The target is a bacterial tetratricopeptide repeat protein, or possibly one domain of it. The site lies mainly on helices, with some adjoining loop, and mixes nonpolar, polar and charged side chains. The binder is a 125-residue nanobody, numbered sequentially along its chain. All structures, and all gains, losses and ties described here, are computed rather than measured.

Target sequence: MKIWIMIALVFGFSLTSHAYTNTQPVPRDQAMTYIIKYSGSTTNAGKEKVLNQFDTLIRQHPDDIALRQLYSDLLIVDTRYDKAITQLNIINQDTQVPSLKLMECMLTERIKLPHNICYRDVISLFEKNNLKDFNYLLALHLGESPDFELHKKNWLETHTLSDEQKKVIALNPRALVNTYYP

Starting design: QVQLVESGGGSVQAGGSLRLSCAASGSTSGIWIMGWFRQAPGKEREGVAALYIGDGSTYYADSVKGRFTVSLDNAKNTVYLQMNSLKPEDTALYYCAALLRYGALFSRGRTLGYWGQGTQVTVSA

In silico complex, binder last:
């Protein structure tokens, strides 16, 4: 008698957890606090303090990929491209997201490291995932692929380029990275 | 490019209320966080309240929790700051900011976002 009443109460506990389904103010909320504090800081010392706090948060949650992506975004804003590449490399080992790999390749080129293999690998990753979006066209352009003109033609048969997209694919590929990651 | 137009600042006695507005126009698709910052004379600029566009989560500075509320009107691309129980310590120039997330190509990397011109809030004792 008591056992099946207790079973019915256990089955009902999901309704109470529904009232508390929002995340705790844990790594993601703390990361947002650091992004807001960085944005408000007007001194290099204040910005550096916030970046160090964020780094500590990453070390406390080393497997949180979403947290690492937020940290890499802030590092890019602060032009710490070498540190951003470290984070993106860790992210990309596990996630294999083509757009994030493309960003790693572009930053690698930005700091004058070898990048030809990186662009070849990310082109292959787009193709493996059957992703033919504008980021794929950009990867072909940056990698100086002989397929670039064909895929640009195919893109234009079903899409229009925005003014910014037109500027991007008109730039010399070697100048593009410095334009967008100064 | 994003343009931000702020309004609603002014003078009020302690205990009073004000509502700030910030209308965003232009290329708003990359905006990740919209929020309010303030700077009092001789102080560093600080984040006051912010709203996460994706899931509606909010941030509040400890000094304003329970008194200030940030909200978004999606149809108007307008963020609001309702400021209640105002104190002389709330006197500052209030800025609206639209923070951009970096992604592949279309997030330019030199600034974290766009900023309004600011609106003055003055709270007299």
């Amino acid at each position: 008698m008591k056992i099946w009443i207790m079973i019915a109460l256990v089955f009902g506990f999901s309704l109470t957890s529904h009232a508390y389904t929002n995340t705790q103010p844990v790594p993601r909320d703390q990361a947002m606090t650091y992004i807001i504090k960085y944005s408000g800081s007007t001194t290099n010392a204040g910005k550096e303090k916030v970046l160090n706090q964020f780094d500590t948060l990453i070390r406390q949650h080393p497997d949180d990929i979403a947290l690492r992506q937020l940290y890499s975004d802030l590092l890019i804003v602060d032009t710490r491209y070498d540190k951003a590449i470290t984070q993106l490399n860790i992210i990309n080992q596990d996630t294999q997201v083509p757009s994030l790999k493309l960003m790693e390749c572009m930053l690698t080129e930005r700091i004058k490291l070898p990048h030809n293999i990186c662009y070849r690998d990310v082109i292959s990753l787009f193709e493996k995932n059957n992703l033919k979006d504008f980021n794929y066209l950009l990867a072909l352009h940056l990698g100086e692929s002989p397929d670039f003109e064909l895929h640009k033609k195919n893109w234009l048969e079903t899409h229009t380029l925005s003014d910014e997209q037109k500027k991007v694919i008109a730039l010399n590929p070697r100048a593009l990275v410095n334009t967008y990651y100064p | 490019q994003v343009q931000l137009v702020e309004s609603g600042g002014g003078s009020v006695q302690a205990g009073g209320s004000l509502r700030l507005s910030c209308a965003a126009s232009g290329s708003t698709s990359g905006i990740w966080i919209m929020g309010w910052f303030r700077q009092a004379p001789g102080k560093e600029r600080e984040g006051v309240a912010a709203l996460y566009i994706g899931d509606g989560s909010t941030y509040y500075a400890d000094s304003v929790k329970g008194r200030f509320t940030v909200s978004l009107d999606n149809a108007k691309n307008t963020v609001y700051l309702q400021m209640n129980s105002l104190k002389p310590e709330d006197t500052a120039l209030y800025y609206c900011a639209a923070l951009l997330r970096y992604g592949a190509l279309f997030s330019r990397g030199r600034t974290l976002g766009y900023w309004g011109q600011g609106t003055q809030v003055t709270v007299s004792a």

At the start, the binder's framework and CDR2 lie along the target helix running from R28 to G40, while CDR3 reaches target D73, V77, L138, V168 and Y180. Each round alters the best design so far, the incumbent, and is compared with it.

In round 1, with the CDR2 change Y59N, the binder's predicted hold on the target is weaker. Binder Y59 rests against target T33 and I36, which a short, polar asparagine probably cannot cover. The variant cannot be placed reliably, so its contacts are unknown.

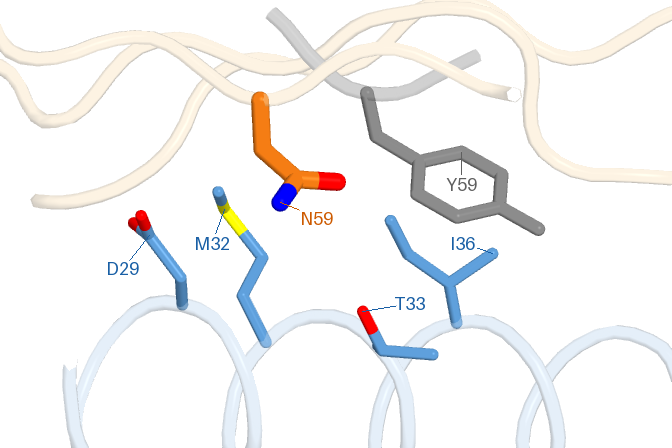
Y59N near target D29, M32, T33 and I36, with the old side chain gray, the new one orange and target residues blue. Only one of the repeated predictions is pictured each time, with dashes for its possible hydrogen bonds; the text goes by what most predictions agree on, which may be fewer bonds.

With F106L in CDR3, tried in round 2, affinity is expected to stay about level. The phenylalanine has no stable partner, whereas leucine meets target V168 and Y180 in a shifted pose. Binder L105 also gains target M103, but the added contacts bring no clear benefit, and the starting design remains.

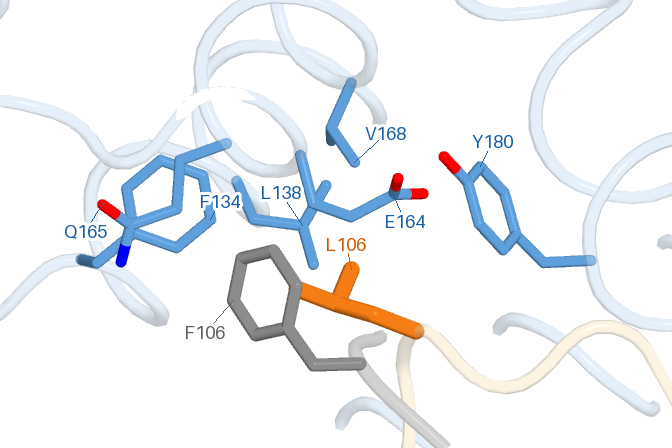
F106L near target L138, V168 and Y180.

Round 3 combines L99Q, S107Y and G109P in CDR3, and modelled affinity decreases. The original residues only graze the target, and the variant has no dependable pose. Added polarity, bulk or backbone stiffness could each disturb the loop.

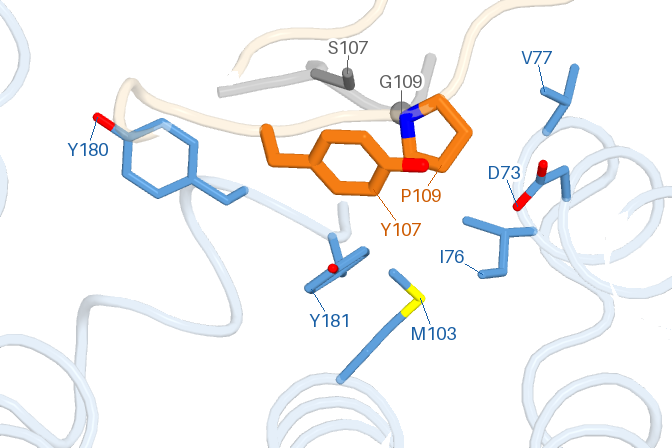
G109P and S107Y, overlaid on the earlier pose, near target I76, V77 and Y180.

In round 4, Y102L is predicted to be favorable for binding. The CDR3 tyrosine makes no lasting contact, but leucine settles against target D73, L74 and V77 as the pose moves. A smaller aliphatic side chain seems to fit this partly nonpolar surface better. The variant becomes the incumbent.

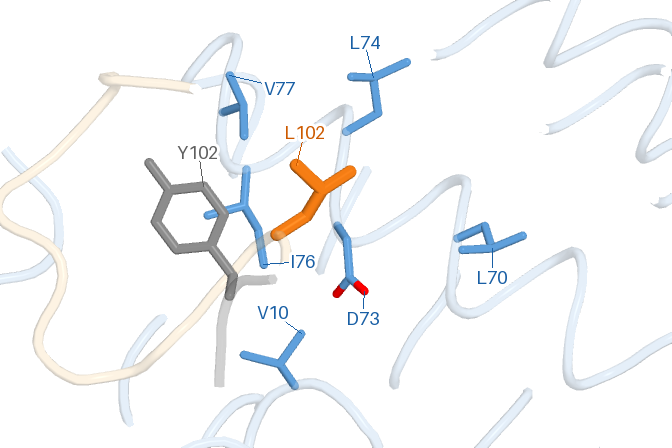
Y102L near target D73, L74 and V77.

When introduced in round 5, Y52V improves computed binding. The CDR2 tyrosine lies against target R28 and M32, while valine only brushes M32. In the altered pose, binder W32 and I33 close onto M32, and binder R45 moves its hydrogen bond from the backbone of target S39 to that of G40. Removing the ring may let these residues seat better. Y52V is carried forward with Y102L.

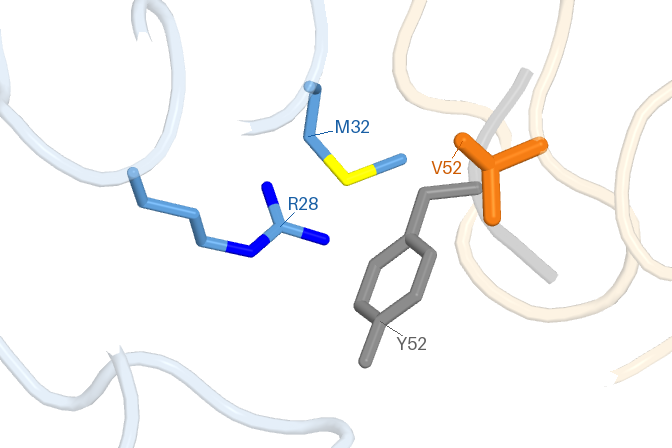
Y52V near target R28 and M32.

In the round 6 variant, carrying L99I, R101L and F106L, the predicted hold is essentially unchanged. Binder position 99 loosens from target S39, position 101 goes from no regular contact to a marginal one, and leucine at 106 keeps target L138, V168 and Y180 but not F134. Gains and losses elsewhere may cancel as the pose shifts, and the incumbent stays.

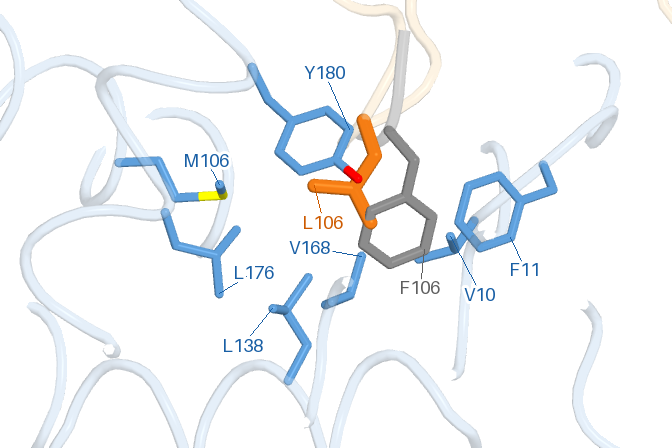
F106L near target M106, L138, V168 and Y180.

With D55W, F106Y and R108M in round 7, affinity is expected to decrease. Binder position 55 trades its salt bridge to target R28 for nonpolar contacts near the target's N-terminus. Tyrosine at 106 largely leaves the hydrophobic patch around target V168, perhaps because its hydroxyl is costly to bury. Either loss could outweigh the new contacts of binder M108 with target K167, V168 and T179.

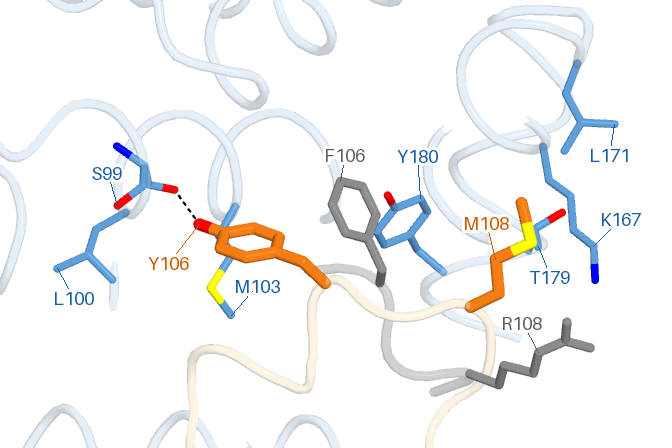
R108M and F106Y near target K167, T179 and Y180.

In round 8, the R108G variant's modelled affinity is roughly maintained. Both arginine and glycine only skim the target around Y180, suggesting that this side chain contributes little. Binder F106 and G109 gain backbone hydrogen bonds, though F106 loses target F134. The change is not kept.

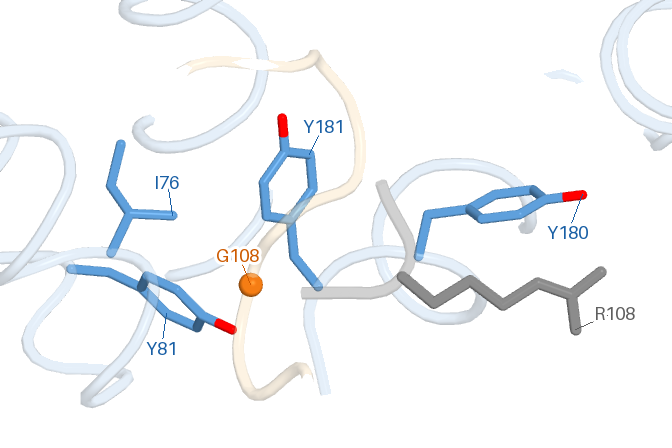
R108G near target I76, Y180 and Y181, with the old binder overlaid on the new pose.

In round 9, L99V is predicted to be strongly unfavorable for binding. Binder L99 sits against target S39, whereas valine only grazes target M6 in a shifted pose, and binder F106 loses target F134. Leucine's longer reach may help position CDR3, but the contacts do not fully explain so large a drop.

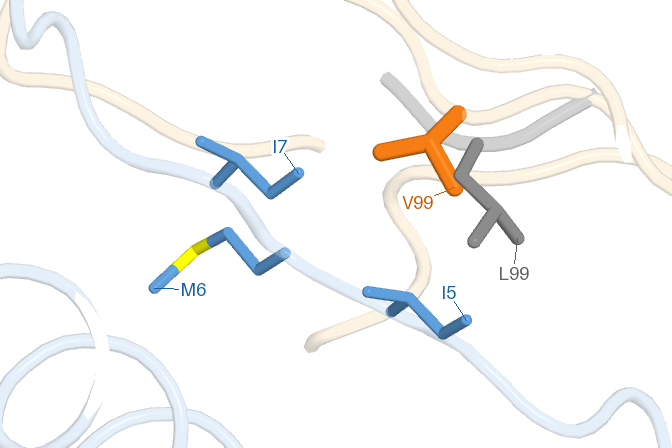
L99V near target I5, M6 and I7, with the old binder overlaid on the new pose.

Introduced together in round 10, W32F, L105P and S107A greatly impair computed binding. In CDR1, W32 spans target M32, I35 and L70, while the smaller phenylalanine keeps only a light touch on M32. Proline at 105 loosens contact with target M103, and binder position 107 stays peripheral. Lost nonpolar packing is a plausible cause, though no single change can be blamed.

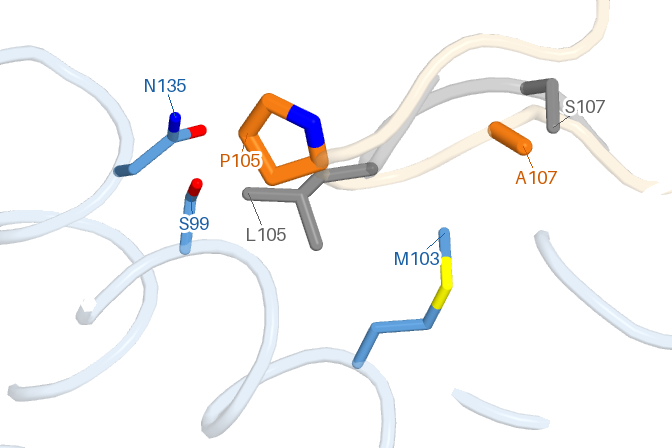
L105P and S107A near target S99, M103 and N135, with the old binder overlaid on the new pose.

In the round 11 variant, with A104G, F106L and G109A, the predicted hold is stronger. Leucine at 106 retains target L138, V168 and Y180, while binder positions 104 and 109 have little contact before or after. Binder L105 gains target L102, and framework W115 gains target S39. Moving a glycine within CDR3 may help the loop settle, but the effects cannot be separated. All three changes enter the incumbent.

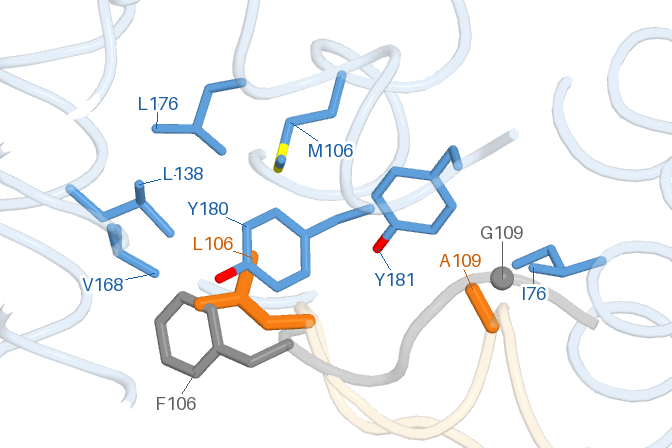
F106L and G109A near target I76, L138, V168 and Y180.

With W32F, L105P and R108G in round 12, affinity is expected to fall. Binder position 32 loses target I35, position 105 loses target M103 and L138, and glycine at 108 adds only glancing contacts. As in round 10, the pose moves and the smaller residues at 32 and 105 appear to cover less hydrophobic surface.

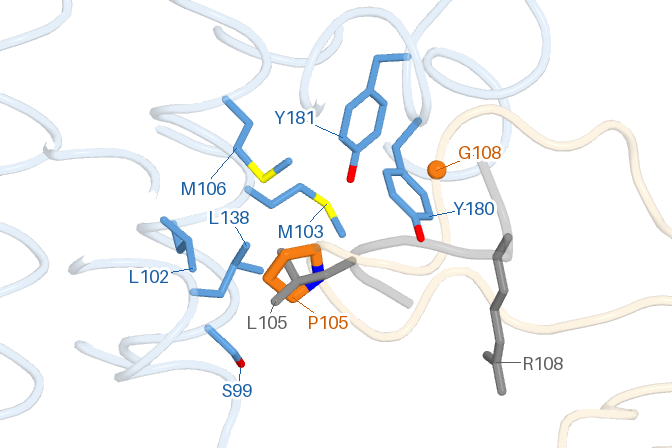
L105P and R108G near target L102, M103, L138 and Y181.

Round 13 tries R108G alone, and modelled affinity holds about steady. Arginine has no consistent partner, and glycine merely brushes target I76, Y180 and Y181. The incumbent is retained, and the result points to W32F, L105P or both as the source of the loss in round 12.

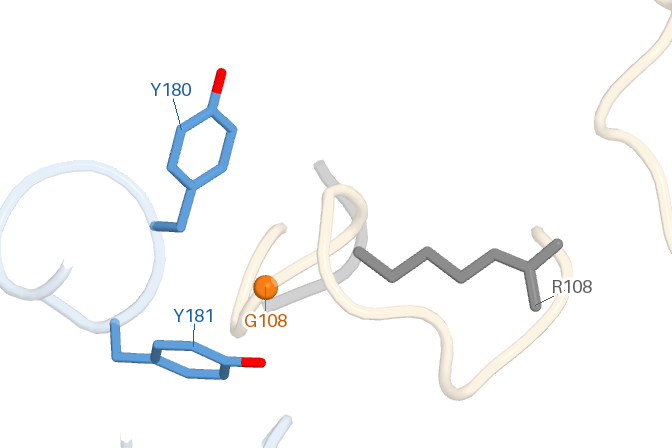
R108G near target Y180 and Y181, with the old binder overlaid on the new pose.

In round 14, the combination of I33V, L102E and L112N is predicted to be highly unfavorable. In the incumbent, I33 meets target M32, L102 meets target I35 and D73, and L112 meets target Y38, S39 and V77. No trustworthy pose emerges for the variant. It probably sacrifices nonpolar packing, and the glutamate may also repel target D73.

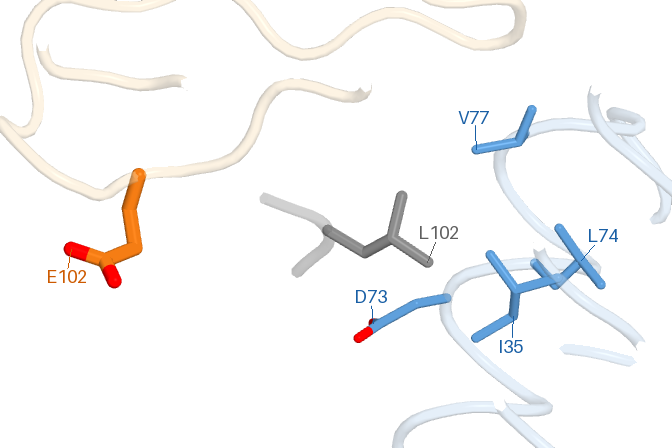
L102E, overlaid on the earlier pose, near target I35, D73, L74 and V77.

When introduced in round 15, Y59F, G103D and L105F impair computed binding. Binder position 59 keeps its packing but, lacking the hydroxyl, loses its hydrogen bond to target D29. Phenylalanine at 105 retains only target N135 from leucine's broad set of partners, suggesting a poor fit for the ring. Binder position 103 remains marginal, and each change's share of the loss is unresolved.

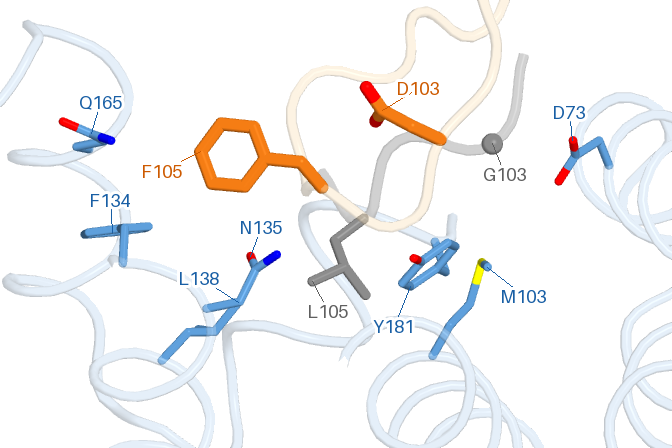
L105F and G103D near target D73, M103, N135 and L138.

The best design overall is that of round 11, which carries Y52V, Y102L, A104G, F106L and G109A and is predicted to bind far better than the start.

Final design: QVQLVESGGGSVQAGGSLRLSCAASGSTSGIWIMGWFRQAPGKEREGVAALVIGDGSTYYADSVKGRFTVSLDNAKNTVYLQMNSLKPEDTALYYCAALLRLGGLLSRARTLGYWGQGTQVTVSA

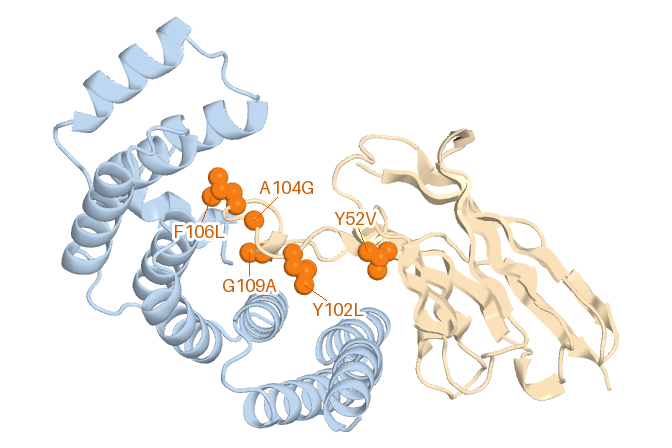
The final complex, with the target pale blue, the binder pale orange and side chains that differ from the start as orange spheres.

For this target, the predictions favor a leucine-rich CDR3. Binder L99, L102 and L112 cover the region of target I35, S39, D73 and V77, while binder L105 and L106 occupy the patch around target M103, L138, V168 and Y180. Single changes support leucine at 99 and 102 most directly; at 106, phenylalanine appears comparable.

Along the target helix from R28 to G40, the favored binder has a large aromatic at 32, isoleucine at 33, a small valine at 52, an aspartate at 55 facing target R28, and a tyrosine at 59 offering both ring and hydroxyl. Framework F37, R45 and W115 complete this face, while the arginine at binder position 108 appears dispensable.

The predictions argue against valine at binder position 99 and asparagine at 59. With less certainty, because the changes come in groups, they also disfavor polar residues at 102 and 112, proline or phenylalanine at 105, tyrosine at 106, a smaller ring at 32 and loss of the acid at 55.